Designing a minibinder against the bacterial UPF0102 protein CEE37_08150

The target is the UPF0102 protein CEE37_08150, from Bacteria.

Target sequence: MNPSTRDIGNEAEGQAAQYLQNKGYRIIVRNYRIRFAEIDIIAQKDDVLVFCEVKSSRFSGESHPEIRVGHKKQIKIAKCAQSFLVENRPSFDSCRFDIISVKLVRGETVVEHFENAFWPPDGWDD

Starting minibinder: MLEEITFEEALRIANLTEDQLLEKVLAAGNAKFNYMMKAEYEGREYVVIFKERKGEIKAYAFELKR

Every structure and every binding outcome described here is computed; none has been measured in a laboratory.

1. The first variant is Asn30Ser/Ile57Val. Asn30, in a binder loop, hydrogen-bonds to the target's Asn116, while Ile57, on the fourth strand, has no steady contact with the target. Predicted binding strength for the Asn30Ser/Ile57Val variant seems level with that of the starting design, which stays the best design so far. Ser30 hardly reaches Asn116, Val57 remains without a contact, and the binder's Met36 gains packing against the target's Trp119. That new packing may make up for the weakened polar contact.

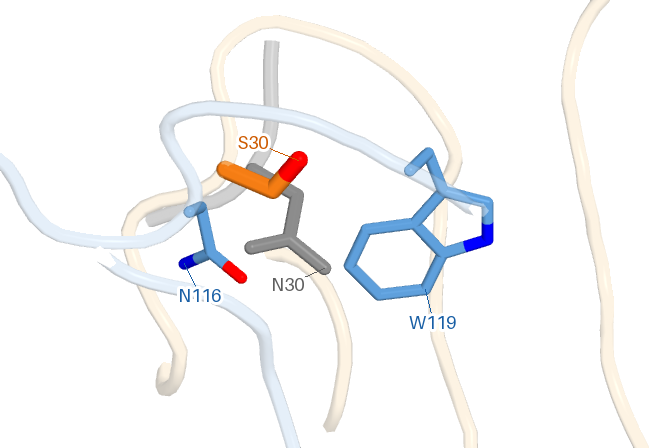
Close-up of Asn30Ser, with the old side chain in gray, the new one in orange and the target's Asn116 and Trp119 in blue. Only one of the repeated predictions is pictured each time, with dashes for its possible hydrogen bonds; the text follows the consensus of the predictions, so the two can differ.

2. Next comes Tyr35Ser/Phe62Thr. Tyr35, on the second strand, packs on the target's Ser94. Phe62, on the fourth, lies against Gln82, Val86 and Trp124. The Tyr35Ser/Phe62Thr variant probably binds the target far worse, according to the model, and is not kept. No reliable bound arrangement is predicted, so there are no new contacts to read. Both replacements swap a large aromatic side chain for a small polar one, which likely strips away nonpolar contact, but the pair cannot show which matters more.

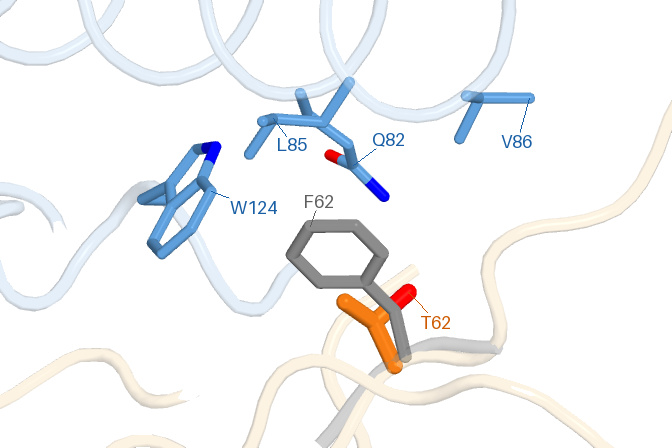
Close-up of Phe62Thr, laid onto the earlier design's pose, near the target's Gln82, Leu85, Val86 and Trp124.

3. This variant is Met36Tyr/Leu64Tyr. Met36, on the second strand, pairs backbone to backbone with the target's Cys95 and packs on Cys95 and Phe97. Leu64, in a loop near the binder's end, covers Leu85 and Val86, and its backbone hydrogen-bonds to Arg89. The binder bearing Met36Tyr/Leu64Tyr is predicted to engage the target far less tightly than the best design so far does, so it is dropped. Again the model settles on no dependable pose. Tyrosine is bulkier than either original residue and may not fit, though the two effects cannot be separated.

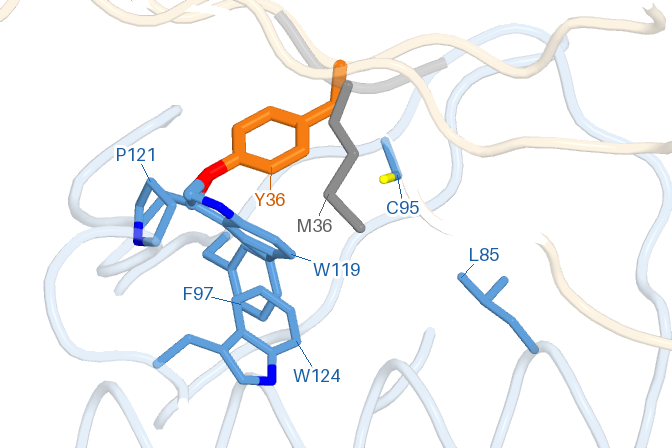
Close-up of Met36Tyr, with the target's Leu85, Cys95, Phe97, Trp119, Pro121 and Trp124.

4. Met36Leu tests position 36 alone, where methionine touches the target's Cys95 and Phe97. It is Met36Leu that is being evaluated, and the resulting binder is predicted to be a looser binder of the target than the best design so far, which stands. Leu36 keeps the backbone pairing and the packing with Cys95, but loses Phe97. The shorter side chain probably gives up useful nonpolar contact.

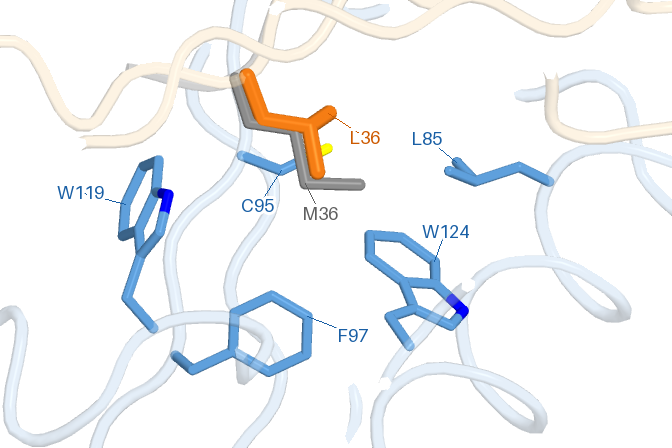
Close-up of Met36Leu, with the target's Leu85, Cys95, Phe97, Trp119 and Trp124.

5. Lys65Glu reverses a charge in the loop beside Leu64. Lys65 only grazes the target's Val86 and Arg89. If the binder undergoes Lys65Glu, its complex with the target is expected to form about as readily, and the replacement is not carried forward. Glu65 still brushes Val86 but no longer touches Arg89. An acid could in principle attract that arginine, yet no such contact appears, which fits the lack of change.

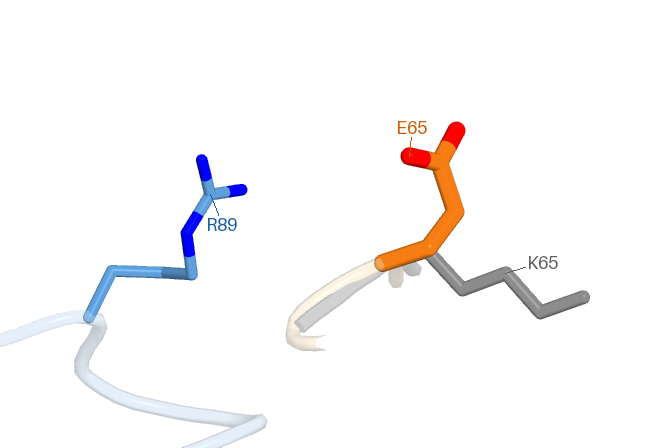
Close-up of Lys65Glu, with the target's Arg89.

6. Leu26Lys falls on the binder's second helix, where Leu26 has no steady contact with the target. Under the Leu26Lys variant, interaction with the target is predicted to be favoured, and this becomes the best design so far. Lys26 makes no steady contact either. The one gain is elsewhere: the binder's Asn30 now packs on the target's Trp119. The contacts offer little explanation beyond that, so any effect of the lysine is probably indirect.

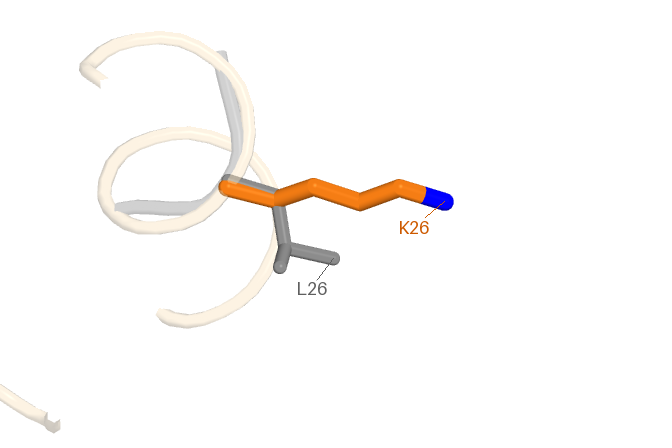
Close-up of Leu26Lys, with no target residue near enough to be drawn.

7. Leu2Asn/Leu64Arg makes two leucines polar. Leu2, on the first strand, packs on the target's Trp124 and Asp125; Leu64 packs on Leu85, Val86 and Arg89. Predicted binding strength for the Leu2Asn/Leu64Arg variant seems lower than for the best design so far, which is retained. Asn2 keeps its packing and adds a hydrogen bond to Gln82. Arg64 hydrogen-bonds to the backbone of Pro90, but loses Val86 and sits close to Arg89. Placing like charges together may be costly, though the paired replacements leave this unproven.

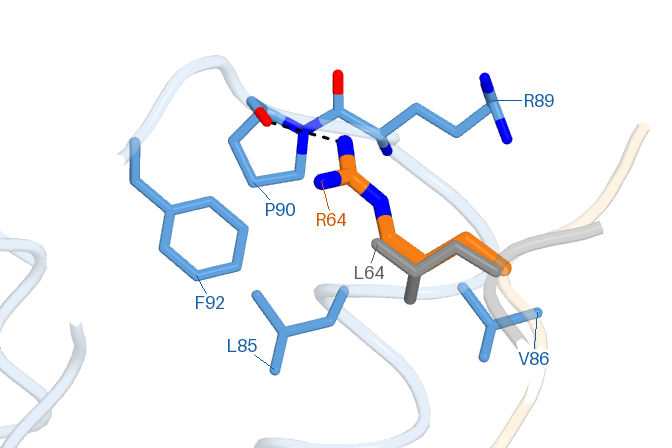
Close-up of Leu64Arg, with the target's Leu85, Val86, Arg89, Pro90 and Phe92.

8. Asn34Met/Met36Leu changes two neighbours on the second strand. Asn34 packs on the target's Trp119, and Met36 on Cys95 and Phe97. The Asn34Met/Met36Leu variant probably binds the target worse, by the model's estimate, and is set aside. Met34 still packs on Trp119. Leu36 keeps Cys95 and reaches Trp119, but loses Phe97, as it did when tried alone. That loss may contribute here too; the share due to Met34 is unclear.

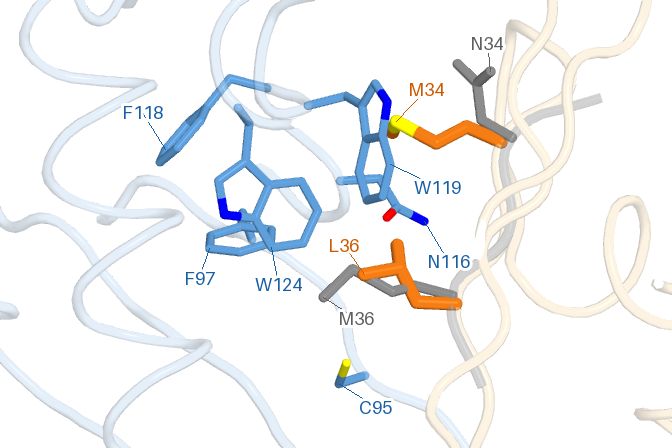
Close-up of Asn34Met/Met36Leu, with the target's Cys95, Phe97, Asn116, Phe118, Trp119 and Trp124.

9. Met37Phe sits between those two neighbours' strand-mates, at a position where Met37 merely skims the target's Asp93 and Ser94. The binder bearing Met37Phe is predicted to engage the target less tightly than the best design so far does, and is not adopted. Phe37 does pack on Ser94, yet contacts vanish elsewhere: Ala28's backbone hydrogen bond to Asn116, Asn30's packing on Trp119 and Phe62's on Val86. The larger ring may disturb the fit of the rest.

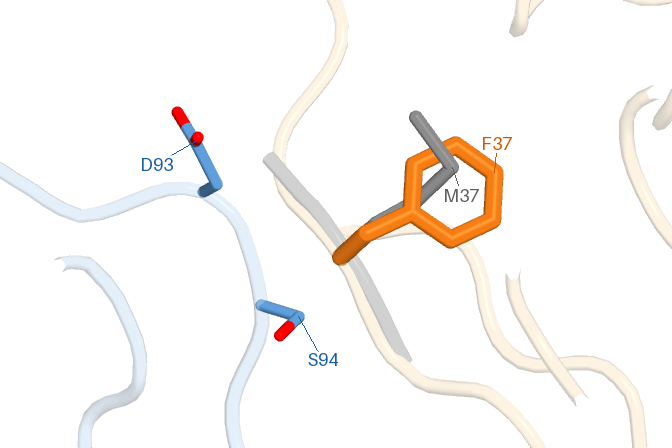
Close-up of Met37Phe, with the target's Asp93 and Ser94.

10. Leu64Lys isolates the loop position that packs on the target's Leu85, Val86 and Arg89. It is Leu64Lys that is being evaluated, and the resulting binder is predicted to be a far looser binder of the target than the best design so far, which remains in place. The model finds no bound pose it can trust. A positive charge is likely a poor match for two nonpolar residues and an arginine.

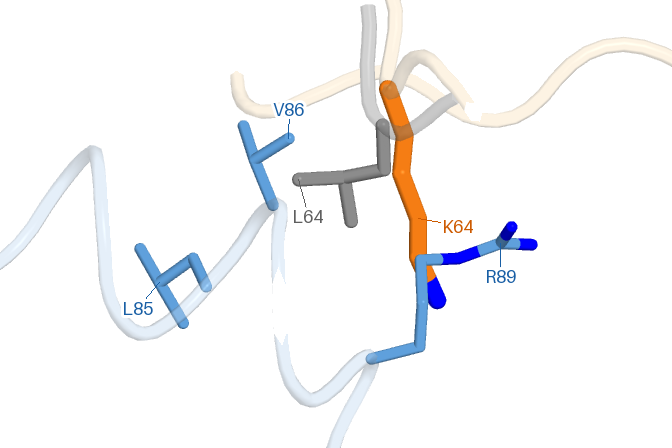
Close-up of Leu64Lys, laid onto the earlier design's pose, with the target's Leu85, Val86 and Arg89.

11. Met36Ile returns to the second-strand residue that packs on the target's Cys95 and Phe97. If the binder undergoes Met36Ile, its complex with the target is expected to form about as readily, so the methionine stays. Ile36 keeps the backbone pairing and both packing contacts, and adds Trp119 and Pro120. Meanwhile the binder's Glu45 loses its salt bridge with Arg89. The added nonpolar contact and the lost charge pair may roughly cancel.

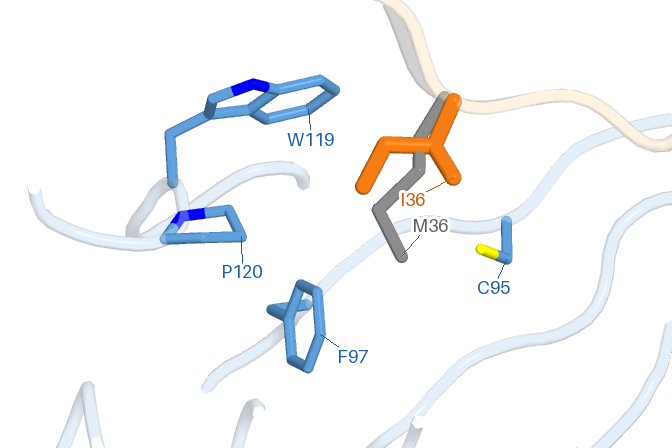
Close-up of Met36Ile, with the target's Cys95, Phe97, Trp119 and Pro120.

12. Ile49Tyr places an aromatic ring on the third strand, where Ile49 packs on the target's Trp124. Under the Ile49Tyr variant, interaction with the target is predicted to be largely unaffected, and the replacement is not carried forward. Tyr49 packs on Trp119 and Pro120 instead, and its side chain hydrogen-bonds to the backbone of Pro120. Against that, Ala28 loses its backbone bond to Asn116 and Asn30 its packing on Trp119. The gains and losses plausibly balance.

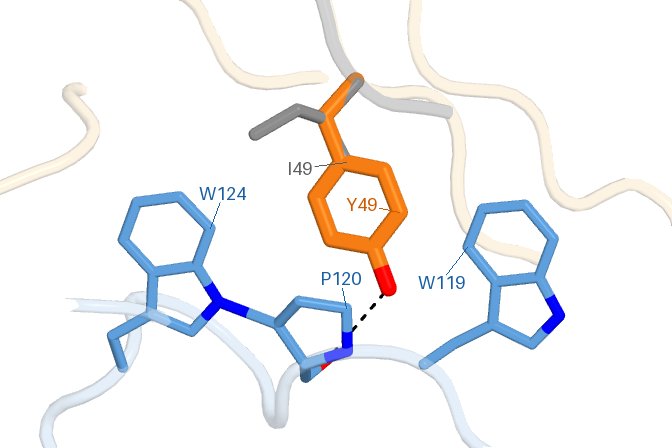
Close-up of Ile49Tyr, with the target's Trp119, Pro120 and Trp124.

13. Lys65Pro revisits the loop residue that lightly touches the target's Val86 and Arg89. Predicted binding strength for the Lys65Pro variant seems higher than for the best design so far, and it takes that place, with Lys26 retained. Pro65 packs properly on Val86, and its backbone hydrogen-bonds to Arg89. Met36 loses Phe97, evidently a tolerable cost in this setting. A nonpolar side chain probably suits Val86 better than a charged one.

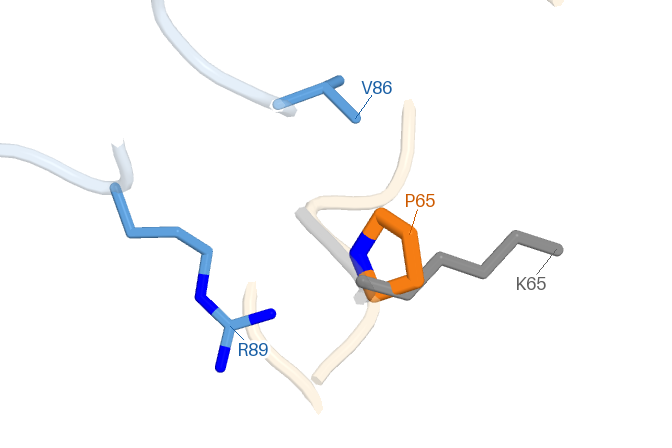
Close-up of Lys65Pro, with the target's Val86 and Arg89.

14. Lys38Arg/Tyr60Arg brings in two arginines. Lys38, on the second strand, packs on the target's Phe92, pairs by backbone with Asp93 and hydrogen-bonds through its side chain to the backbone of Pro90. Tyr60, on the fourth strand, packs on Asp122 and Gly123. The Lys38Arg/Tyr60Arg variant probably binds the target about equally well, the model suggests, and is not kept. Arg38 moves its side-chain bond to the backbone of Phe92, while Arg60 forms a salt bridge with Asp125. One set of favourable contacts seems to replace another.

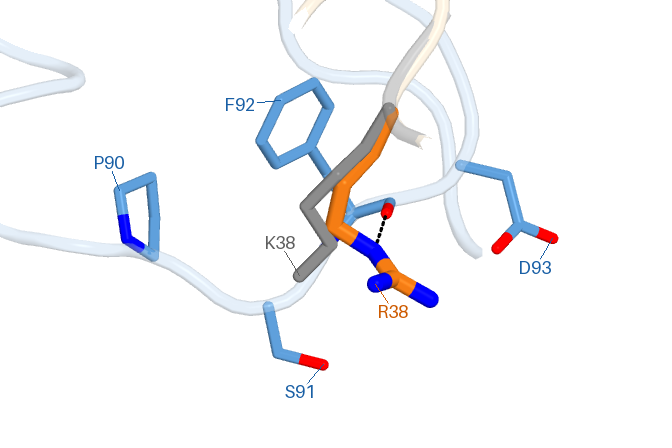
Close-up of Lys38Arg, with the target's Pro90, Ser91, Phe92 and Asp93.

15. Asn34Arg/Pro65Lys combines a new charge on the second strand with a return to lysine in the loop. Asn34 packs on the target's Trp119; Pro65 packs on Val86 and bonds by backbone to Arg89. The binder bearing Asn34Arg/Pro65Lys is predicted to engage the target far less tightly than the best design so far does, and is rejected. Arg34 keeps Trp119 and adds a side-chain bond to the backbone of Asn116, while Lys65 only grazes Val86 and Arg89. Losing Pro65 probably hurts, but the contacts do not explain so large a drop.

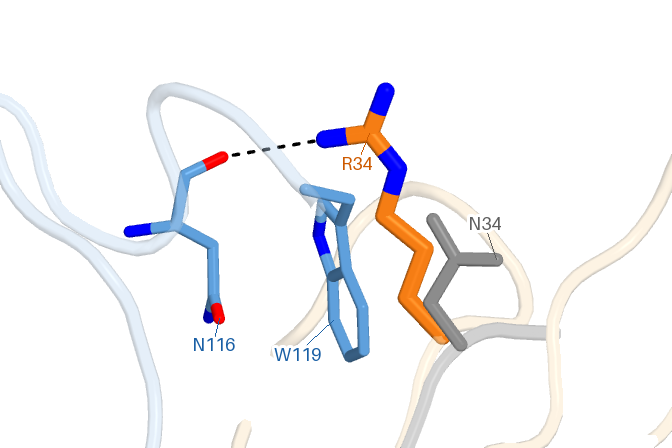
Close-up of Asn34Arg, with the target's Asn116 and Trp119.

16. Phe62Met trades an aromatic ring for a flexible chain on the fourth strand, where Phe62 packs on the target's Gln82 and Val86. It is Phe62Met that is being evaluated, and the resulting binder is predicted to be a far looser binder of the target than the best design so far, which is unchanged. Met62 holds Gln82 but loses Val86, and Leu64 loses Val86 as well. Met36 regains Phe97 and Tyr60 bonds to Asp122, apparently without compensating. Methionine probably covers this nonpolar patch less well than phenylalanine.

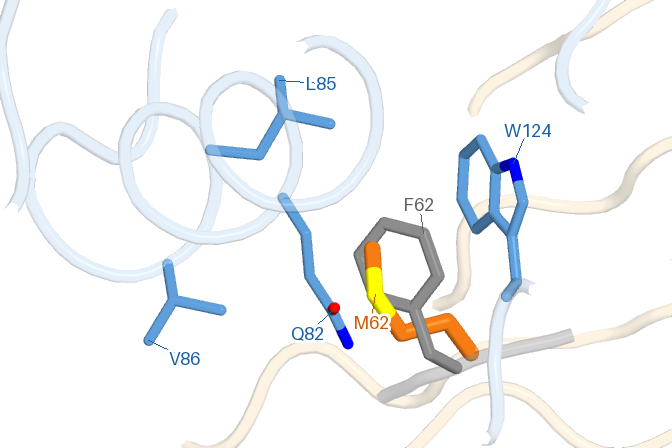
Close-up of Phe62Met, with the target's Gln82, Leu85, Val86 and Trp124.

17. Asn30Asp/Ile49Ala pairs a loop replacement with one on the third strand. Asn30 hydrogen-bonds to the target's Asn116, and Ile49 packs on Trp124. If the binder undergoes Asn30Asp/Ile49Ala, its complex with the target is expected to form less readily, so neither replacement is kept. Asp30 preserves the bond to Asn116. Ala49 touches Trp119 rather than Trp124, and Lys51 loses its salt bridge with Asp122. Alanine's small size may leave Trp124 poorly covered, though the pair does not isolate it.

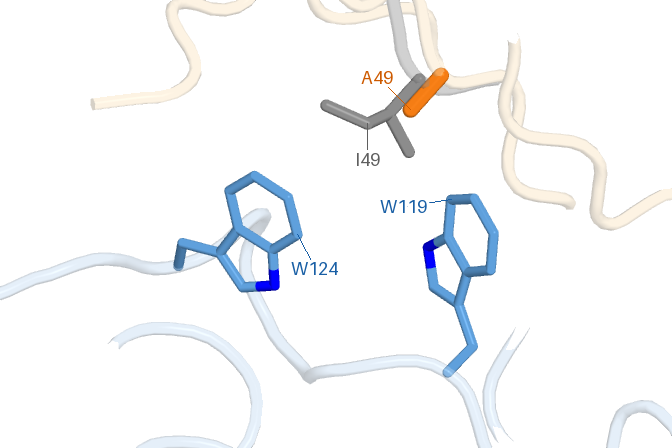
Close-up of Ile49Ala, with the target's Trp119 and Trp124.

18. Ala28Met/Lys51Ile enlarges one side chain and removes a charge from another. Ala28, on the second helix, just grazes the target's Asn116. Lys51, on the third strand, packs on Trp119, hydrogen-bonds to the backbone of Pro120 and forms a salt bridge with Asp122. Under the Ala28Met/Lys51Ile variant, interaction with the target is predicted to be favoured, and it becomes the best design so far. Met28 packs on Arg96 and bonds by backbone to Asn116; Ile51 packs on Pro120. The binder's Arg53 now hydrogen-bonds to the backbone of Pro120, which may offset the loss of lysine's polar contacts. The gain belongs to the pair.

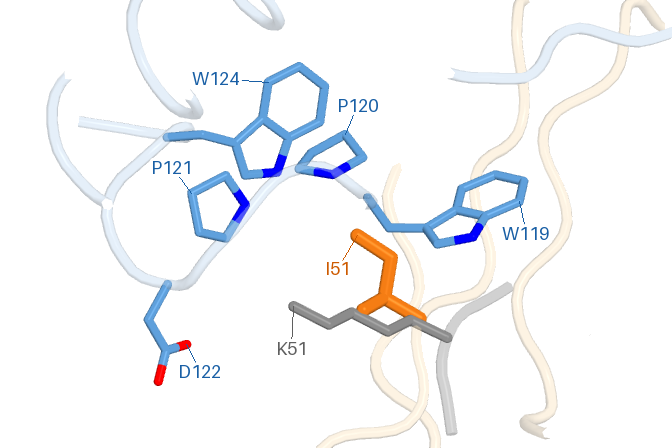
Close-up of Lys51Ile, with the target's Trp119, Pro120, Pro121, Asp122 and Trp124.

The overall best is this last variant, carrying Leu26Lys, Ala28Met, Lys51Ile and Lys65Pro. It is predicted to bind far better than the starting design.

Final minibinder: MLEEITFEEALRIANLTEDQLLEKVKAMGNAKFNYMMKAEYEGREYVVIFIERKGEIKAYAFELPR

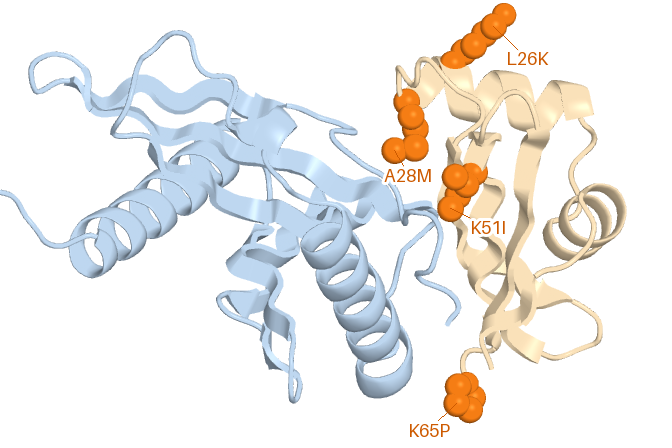
The whole final complex, with the target in pale blue, the binder in pale orange and the side chains that differ from the start as orange spheres.

What this target wants from a binder

The predictions favour a nonpolar cluster over the target's Leu85 and Val86. Position 62 wants phenylalanine: methionine alone is predicted to be far worse, and threonine appears in a failed pair. Position 64 wants leucine. Lysine alone does badly there, and arginine and tyrosine both occur in losing pairs, so positive charge beside Arg89 is best avoided. At position 65, proline outperforms lysine, while glutamate merely matches it.

On the second strand, position 36 suits methionine or isoleucine better than leucine, and position 37 does not welcome phenylalanine. Asparagine at 34 remains the safest choice, since methionine and arginine were tried only in losing pairs. Position 38 seems to accept lysine or arginine, long side chains that can pack on Phe92 and bond to nearby backbone.

Around Trp119, Pro120 and Trp124, position 49 accepts isoleucine or tyrosine, while alanine is doubtful. Isoleucine at 51 looks good alongside methionine at 28, though their separate contributions are unknown. Arg53, never varied, supplies a salt bridge to Asp122 that seems sensible to keep. Finally, Leu26Lys is a reminder that a position without steady target contact can still matter in the predictions.